# Side-chain recognition in a minibinder for a MarR family regulator

The target was a DNA-binding MarR family transcriptional regulator from Actinomycetes.

Target sequence: MVTTDSPVPHLRDLLQVMAVRQQWFERSMATALGIDRTGLEVVYHLIARGPSTPTDLARAAGLSTAATAQVLKRLEAGGHIRRAKHDSDRRKMVIAVDPGTEALANRYVAPVIEGLDGLLGAADADTREKISSFLRGVADVYTRALPEHPATGAP

Starting binder sequence: SEEEVARDRRRAMFLLSLVVAMQFKDDAEVREEGKAILSAVSSAVKESGNEILRSVFIEQLEKRKEWYKAFDDEGGKRAVALLDSALELLRS

Folding the sequences together gives this model.
Amino acid sequence: MVTTDSPVPHLRDLLQVMAVRQQWFERSMATALGIDRTGLEVVYHLIARGPSTPTDLARAAGLSTAATAQVLKRLEAGGHIRRAKHDSDRRKMVIAVDPGTEALANRYVAPVIEGLDGLLGAADADTREKISSFLRGVADVYTRALPEHPATGAP
Amino acid sequence: SEEEVARDRRRAMFLLSLVVAMQFKDDAEVREEGKAILSAVSSAVKESGNEILRSVFIEQLEKRKEWYKAFDDEGGKRAVALLDSALELLRS
Repeated sequence: MVTTDSPVPHLRDLLQVMAVRQQWFERSMATALGIDRTGLEVVYHLIARGPSTPTDLARAAGLSTAATAQVLKRLEAGGHIRRAKHDSDRRKMVIAVDPGTEALANRYVAPVIEGLDGLLGAADADTREKISSFLRGVADVYTRALPEHPATGAP
Repeated sequence: SEEEVARDRRRAMFLLSLVVAMQFKDDAEVREEGKAILSAVSSAVKESGNEILRSVFIEQLEKRKEWYKAFDDEGGKRAVALLDSALELLRS
């Protein structure tokens, strides 16, 4: 850093730019998939974690049980998810992403993941640790600023 | 290196999502193209002699097979069969 007056407001501006660019990307992707933002969050979880119960999806997306059911209904109607049998309990339903939806989503995110991996791979271990610590702190700032955390029913 | 393993895992994941999606298409020529793609890549991985790459590819094949076993339709059955054939080739 050059001897500027204060880097903190500039760095905060960069976080805002990054957030806006991420929102533009997510909107473009959601449009291409024909789903809304909450549906995209559910699809992301299913791609990352595989088949999941509605309870797991509600927790991951920060949604009530009722809101989760509505999102799943819309995703199923659009052909983006499939219902599947649970391994150990056939009475339980698991939700899996449609393979076509997954493949299309992966094509959209691939250049972003590769670009970010390239940036992080070019940094040394000390720099990556500082970035990790900072990003974790940013996430905590937003969590604490929430008026109330949507929960799976815990008071 | 750890970075090279992560890149290989990611590339395997993207390839597998594509060739599996092709098994869910009604067009038999598309399904055969997906089989040919995976067969060619699996053969290249085996012939490379790169044991780390081979191990990563097997790991991803097994993970995907477990996911698609949960599907109760013809696409899921074709996906599992496709992944099994690649596993057999890599382990032979």

All structures and effects on binding came from computational prediction, and none was measured.

## Round 1: F71V

The binder mutation F71V was predicted to weaken binding, so the starting design remained the reference. F71, in a loop, had rested against target R82, A96 and P99, whereas the valine variant could not be placed with confidence. Valine was probably too short to cover that surface.

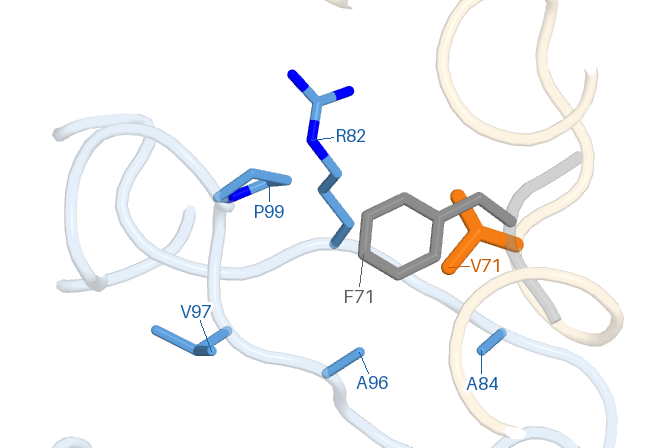
F71V beside target R82, A96 and P99, with the old side chain in gray, the new one in orange and target residues in blue. Each close-up shows one of several predicted models, with close polar atoms joined by dashes; a bond that most other predictions lack is treated as absent in the text.

## Round 2: E3Y

In helix 1, E3Y was predicted to strengthen binding, and this variant became the reference. The glutamate had touched target G121 and formed a salt bridge with R128. Tyrosine gave up the ion pair but kept the G121 contact, lay against target D117 and hydrogen-bonded to its backbone. Glycine leaves a helix surface exposed, which may suit a flat ring.

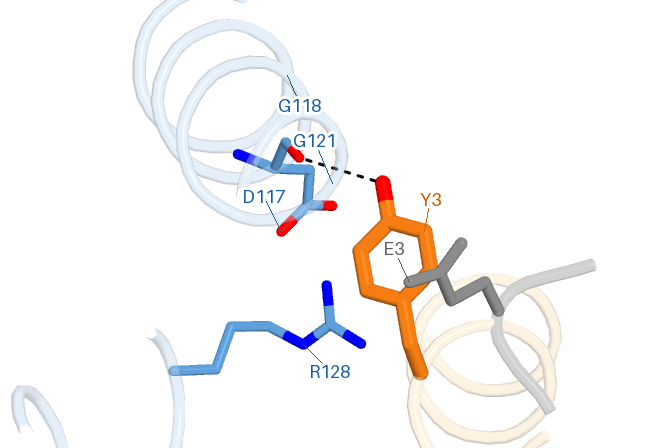
E3Y with target D117, G121 and R128.

## Round 3: R64I

Placing isoleucine at position 64 of helix 3 greatly weakened predicted binding, and R64I was discarded. The arginine had formed a salt bridge with target E102, and without it no reliable binding mode emerged. A short hydrocarbon cannot compensate a carboxylate, which may explain the loss.

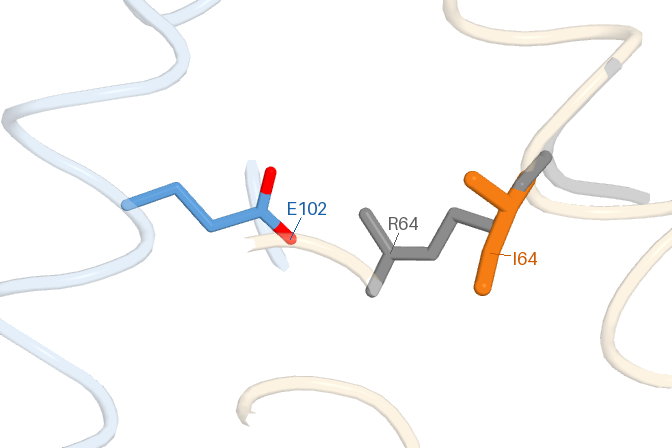
R64I, superimposed on the earlier design's pose, with target E102.

## Round 4: W67F

W67F, also in helix 3, was predicted to weaken binding sharply and was dropped. Tryptophan had reached target I47, G50, P51, V97 and E102, but phenylalanine lost I47 and E102. Elsewhere, binder Y68 gained contact with target P99, and binder Y3 left target G121. The site appeared to need the breadth of the indole ring.

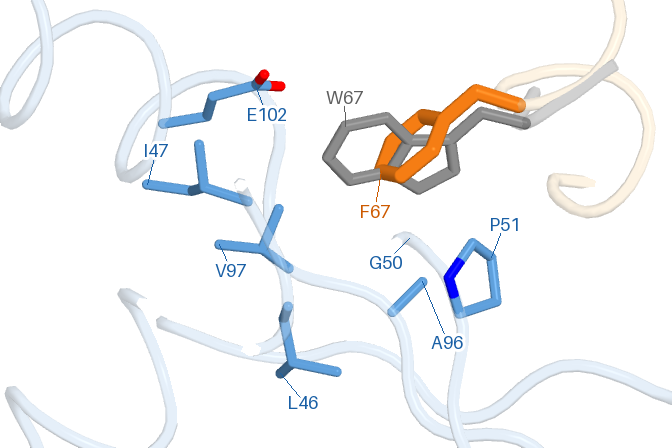
W67F among target I47, G50, P51, V97 and E102.

## Round 5: Y3T and A21V

Together, the helix 1 mutations Y3T and A21V weakened modelled binding severely, and neither was kept. In the reference, Y3 engaged target D117 and G121, while A21 sat against target P99. The variant's placement was too uncertain to read contacts from, and the loss could not be assigned to either mutation.

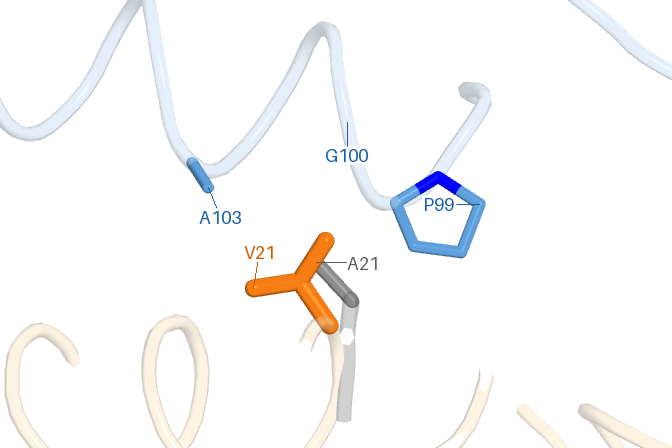
A21V near target P99, G100 and A103.

## Round 6: Y3H and A21V

Pairing Y3H with A21V was predicted to weaken binding greatly, leaving the reference unchanged. Histidine made no lasting contact where tyrosine had met target D117 and G121. Valine kept alanine's contact with target P99 and added G100. Loss of the tyrosine, crowding by the branched valine, or both could have been responsible.

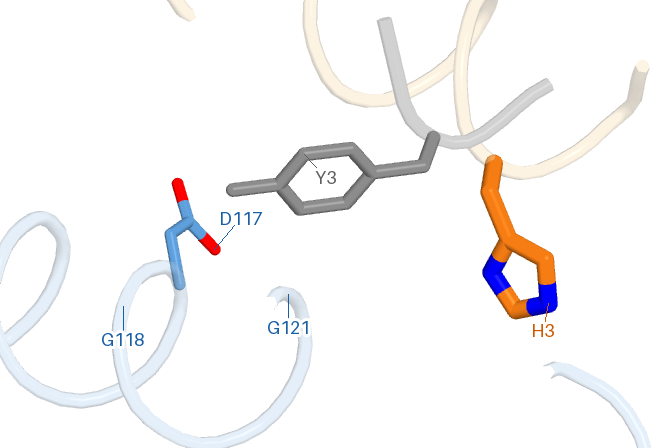
Y3H with target D117, G118 and G121.

## Round 7: R10K

R10K, in helix 1, left predicted binding about the same and was not adopted. Arginine had lain against target I113 and paired with D117. Lysine only grazed I113, while binder Y3 gained contact with target R128. The salt bridge therefore seemed to contribute little, although the new contact might have offset its loss.

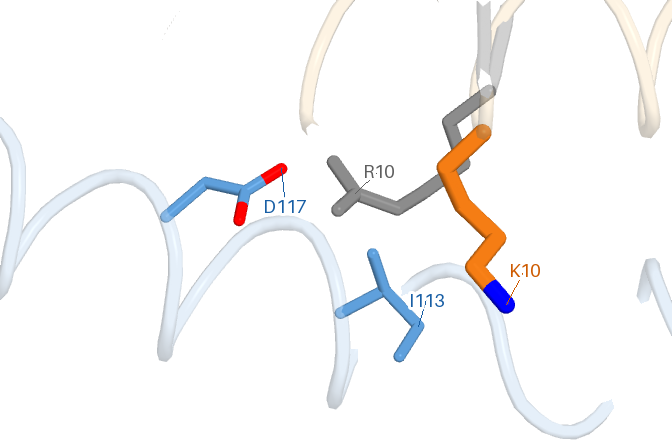
R10K beside target I113 and D117.

## Round 8: F24L

The helix 1 mutation F24L was predicted to weaken binding substantially, so phenylalanine stayed. Its ring had spanned target R82 and P99, whereas leucine reached only P99. A backbone hydrogen bond between binder A70 and target K85 also disappeared. New contacts from binder S17 to target A103, and from binder V20 and Y68 to target P99, did not compensate. An aromatic face may suit the target arginine better than an aliphatic chain does.

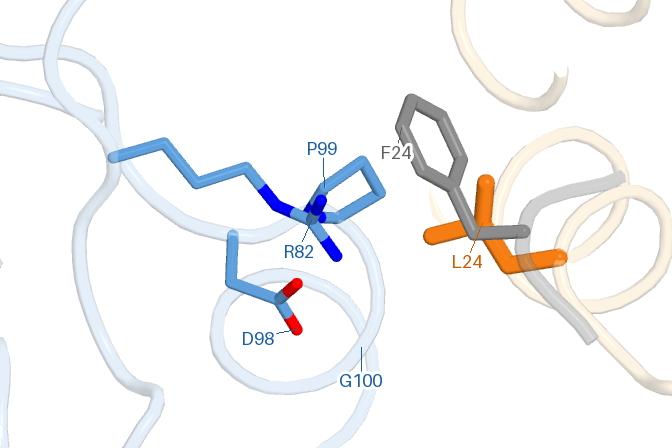
F24L with target R82 and P99.

## Round 9: S17N

With S17N in helix 1, predicted binding weakened, and the reference stood. Serine had fitted against target E102 and hydrogen-bonded to N106. Asparagine touched target E102 and A103 but lacked that bond. Binder Y68 also lost its hydrogen bond to target E102 while gaining contact with P99. The larger amide may have fitted poorly in a space suited to a hydroxyl.

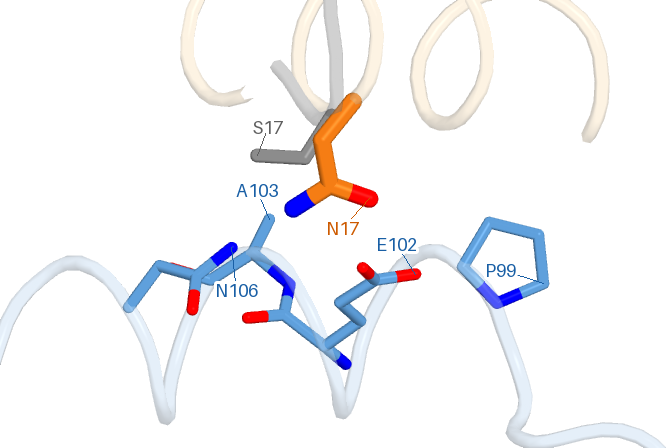
S17N among target E102, A103 and N106.

## Round 10: L18K

L18K, at the next position of helix 1, was predicted to strengthen binding and joined E3Y in the reference. Both leucine and lysine merely brushed target A103, so the contacts did not explain the gain.

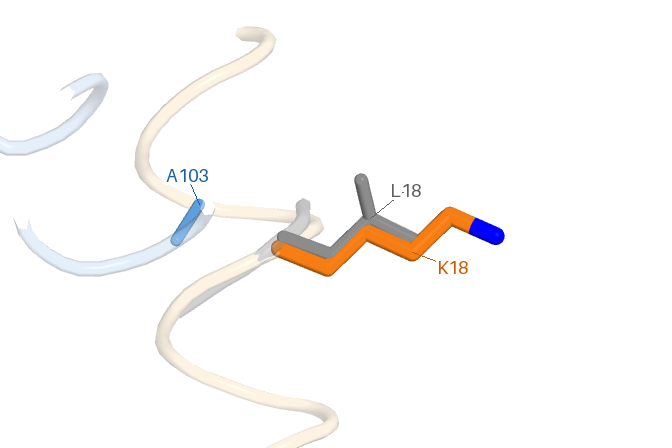
L18K beside target A103.

## Round 11: W67H

Exchanging W67 for histidine weakened computed binding, and the tryptophan was retained. In this reference it covered target R49, G50 and P51, while histidine met only P51. Binder E66 also came close to the similarly charged target D87. Reduced coverage probably mattered, perhaps along with repulsion.

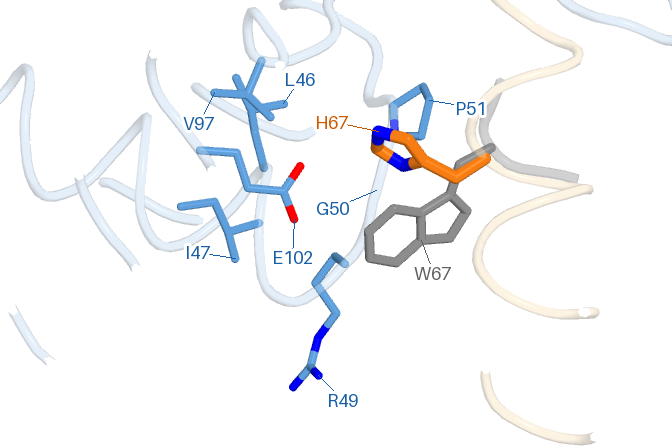
W67H with target R49, G50 and P51.

## Round 12: D73S

The loop mutation D73S was predicted to weaken binding by a wide margin and was set aside. Aspartate had formed a salt bridge with target R82, but serine found no stable partner. Binder E66 again approached target D87, and binder Y68 touched target P99. The result suggested that R82 needed a countercharge as well as the binder's neighbouring aromatic rings.

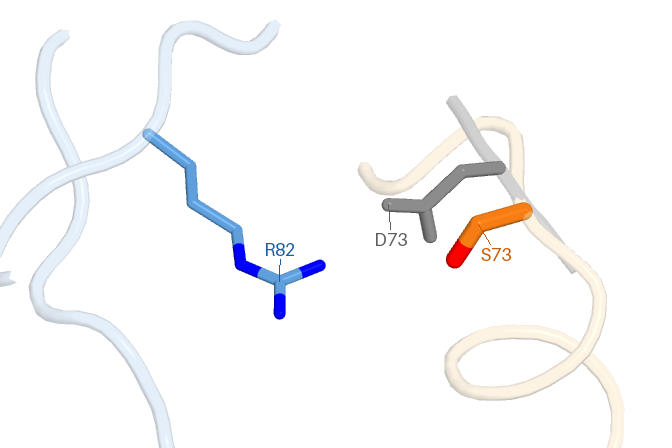
D73S beside target R82.

## Round 13: Y3G

Removing the side chain through Y3G weakened predicted binding, so tyrosine remained. Its packing against target D117, L120 and G121 vanished, as did its hydrogen bond to the D117 backbone, although binder Y68 gained contact with target P99. This single mutation supported a contribution from the tyrosine itself.

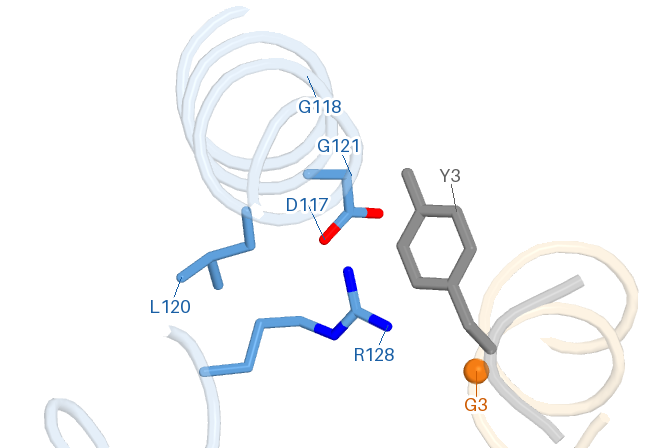
Y3G with target D117, L120 and G121.

## Round 14: R10Q

R10Q made no appreciable difference to modelled binding and was not carried forward. Glutamine preserved the contact with target I113 but lost the salt bridge to D117. As with lysine, that ion pair appeared dispensable.

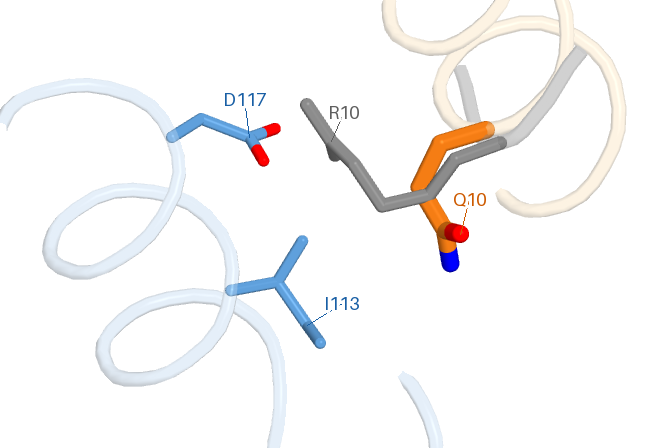
R10Q near target I113 and D117.

## Round 15: F14Q and S17N

Combining F14Q and S17N in helix 1 was predicted to weaken binding severely, and both were dropped. F14 had covered target N106, V109 and A110, while S17 had engaged target E102 and N106. The variant yielded no trustworthy arrangement of the complex. Losing hydrophobic packing was a plausible cost, but S17N had been unfavorable alone, and the share due to F14Q remained unknown.

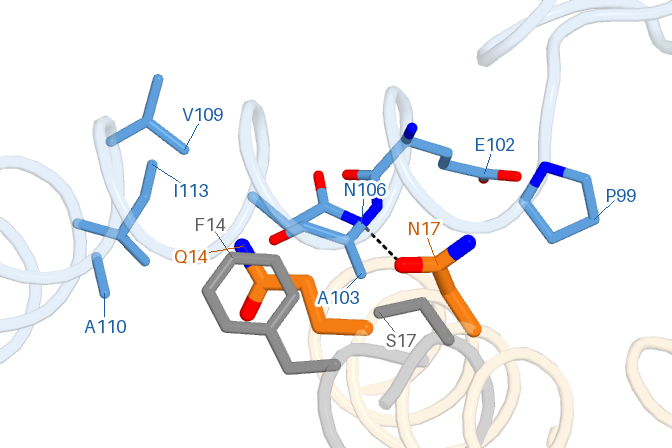
F14Q and S17N with target E102, N106, V109 and A110.

## Round 16: W67A

Truncation by W67A greatly weakened predicted binding, and the reference was kept. Alanine retained contact with target P51 but lost R49 and G50, while binder Y68 picked up target P99. Phenylalanine, histidine and alanine had all fallen short, consistent with a need for a broad ring, although the penalty did not simply follow size.

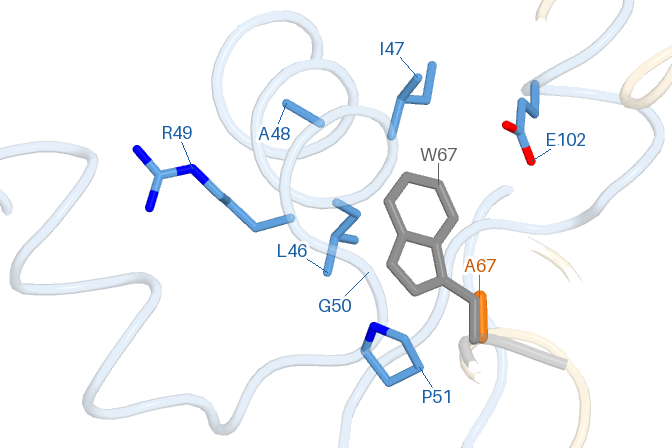
W67A beside target R49, G50 and P51.

## Round 17: M13Q and A70R

M13Q in helix 1 and A70R in helix 3 were together predicted to strengthen binding, and both entered the reference. Binder position 13 only skimmed target N106 before and after. A70 had made glancing contact with target P51 and A84. Arginine settled against P51, formed a salt bridge with target D87, and hydrogen-bonded to the backbone of target K85, partly through its own backbone. These contacts made A70R the likelier contributor, but neither mutation was tested alone.

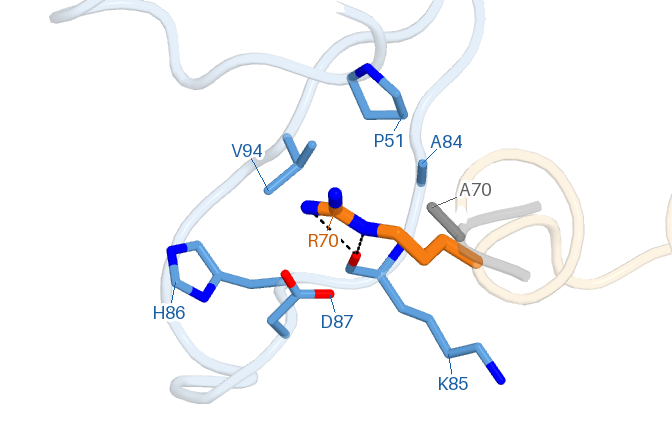
A70R among target P51, A84, K85 and D87.

## Round 18: S17N

Repeated on the new reference, S17N was predicted to weaken binding sharply and was discarded. Like serine, asparagine touched target E102 and hydrogen-bonded to N106. It also added hydrogen bonds to target E102 and to the backbone of P99 and A103, so the contacts did not explain the loss. Crowding, or the cost of stripping water from an amide, may have outweighed the added bonds.

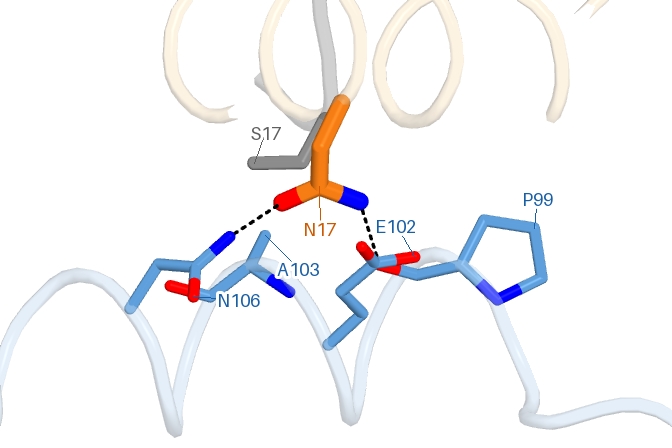
S17N with target P99, E102, A103 and N106.

## The design with E3Y, M13Q, L18K and A70R

The best design was the reference established in round 17, which was predicted to bind far more strongly than the start, with a confidently modelled interface.

Final binder sequence: SEYEVARDRRRAQFLLSKVVAMQFKDDAEVREEGKAILSAVSSAVKESGNEILRSVFIEQLEKRKEWYKRFDDEGGKRAVALLDSALELLRS

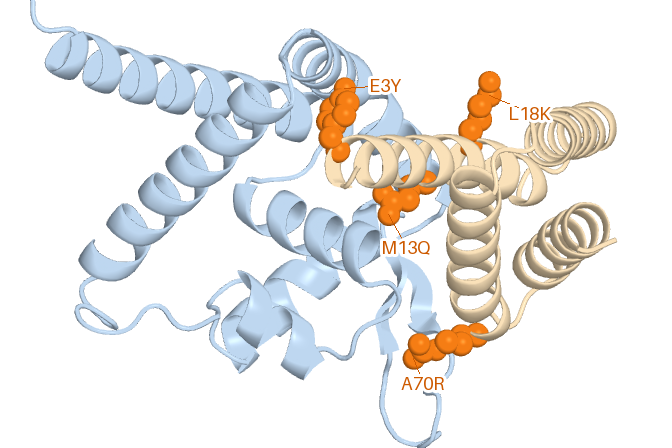
The whole final complex, with the target in pale blue, the binder in pale orange and the side chains that differ from the start as orange spheres.

## What the predictions favored

The predictions favored broad aromatic side chains on the binder: Y3 against target D117, L120 and G121, W67 over target R49, G50 and P51, and both F24 and F71 against target R82 and P99. Every smaller replacement tested alone at these positions weakened predicted binding. Binder F14, on target N106, V109 and A110, and the small A21, on target P99, also seemed worth preserving, though they were changed only in paired mutations.

Charge mattered selectively. The predictions favored a positive side chain at binder position 64 for target E102 and a negative one at position 73 for target R82. Arginine at position 70, facing target D87, probably helped too. By contrast, binder position 10 tolerated lysine or glutamine and the loss of its salt bridge. Lysine was preferred to leucine at position 18 for no evident structural reason.

At binder position 17, facing target E102 and N106, the small serine was favored over asparagine even when the latter made more hydrogen bonds. The changes to avoid, by these predictions, were enlarging that serine, shrinking the aromatic side chains, and removing the countercharges to target R82 and E102.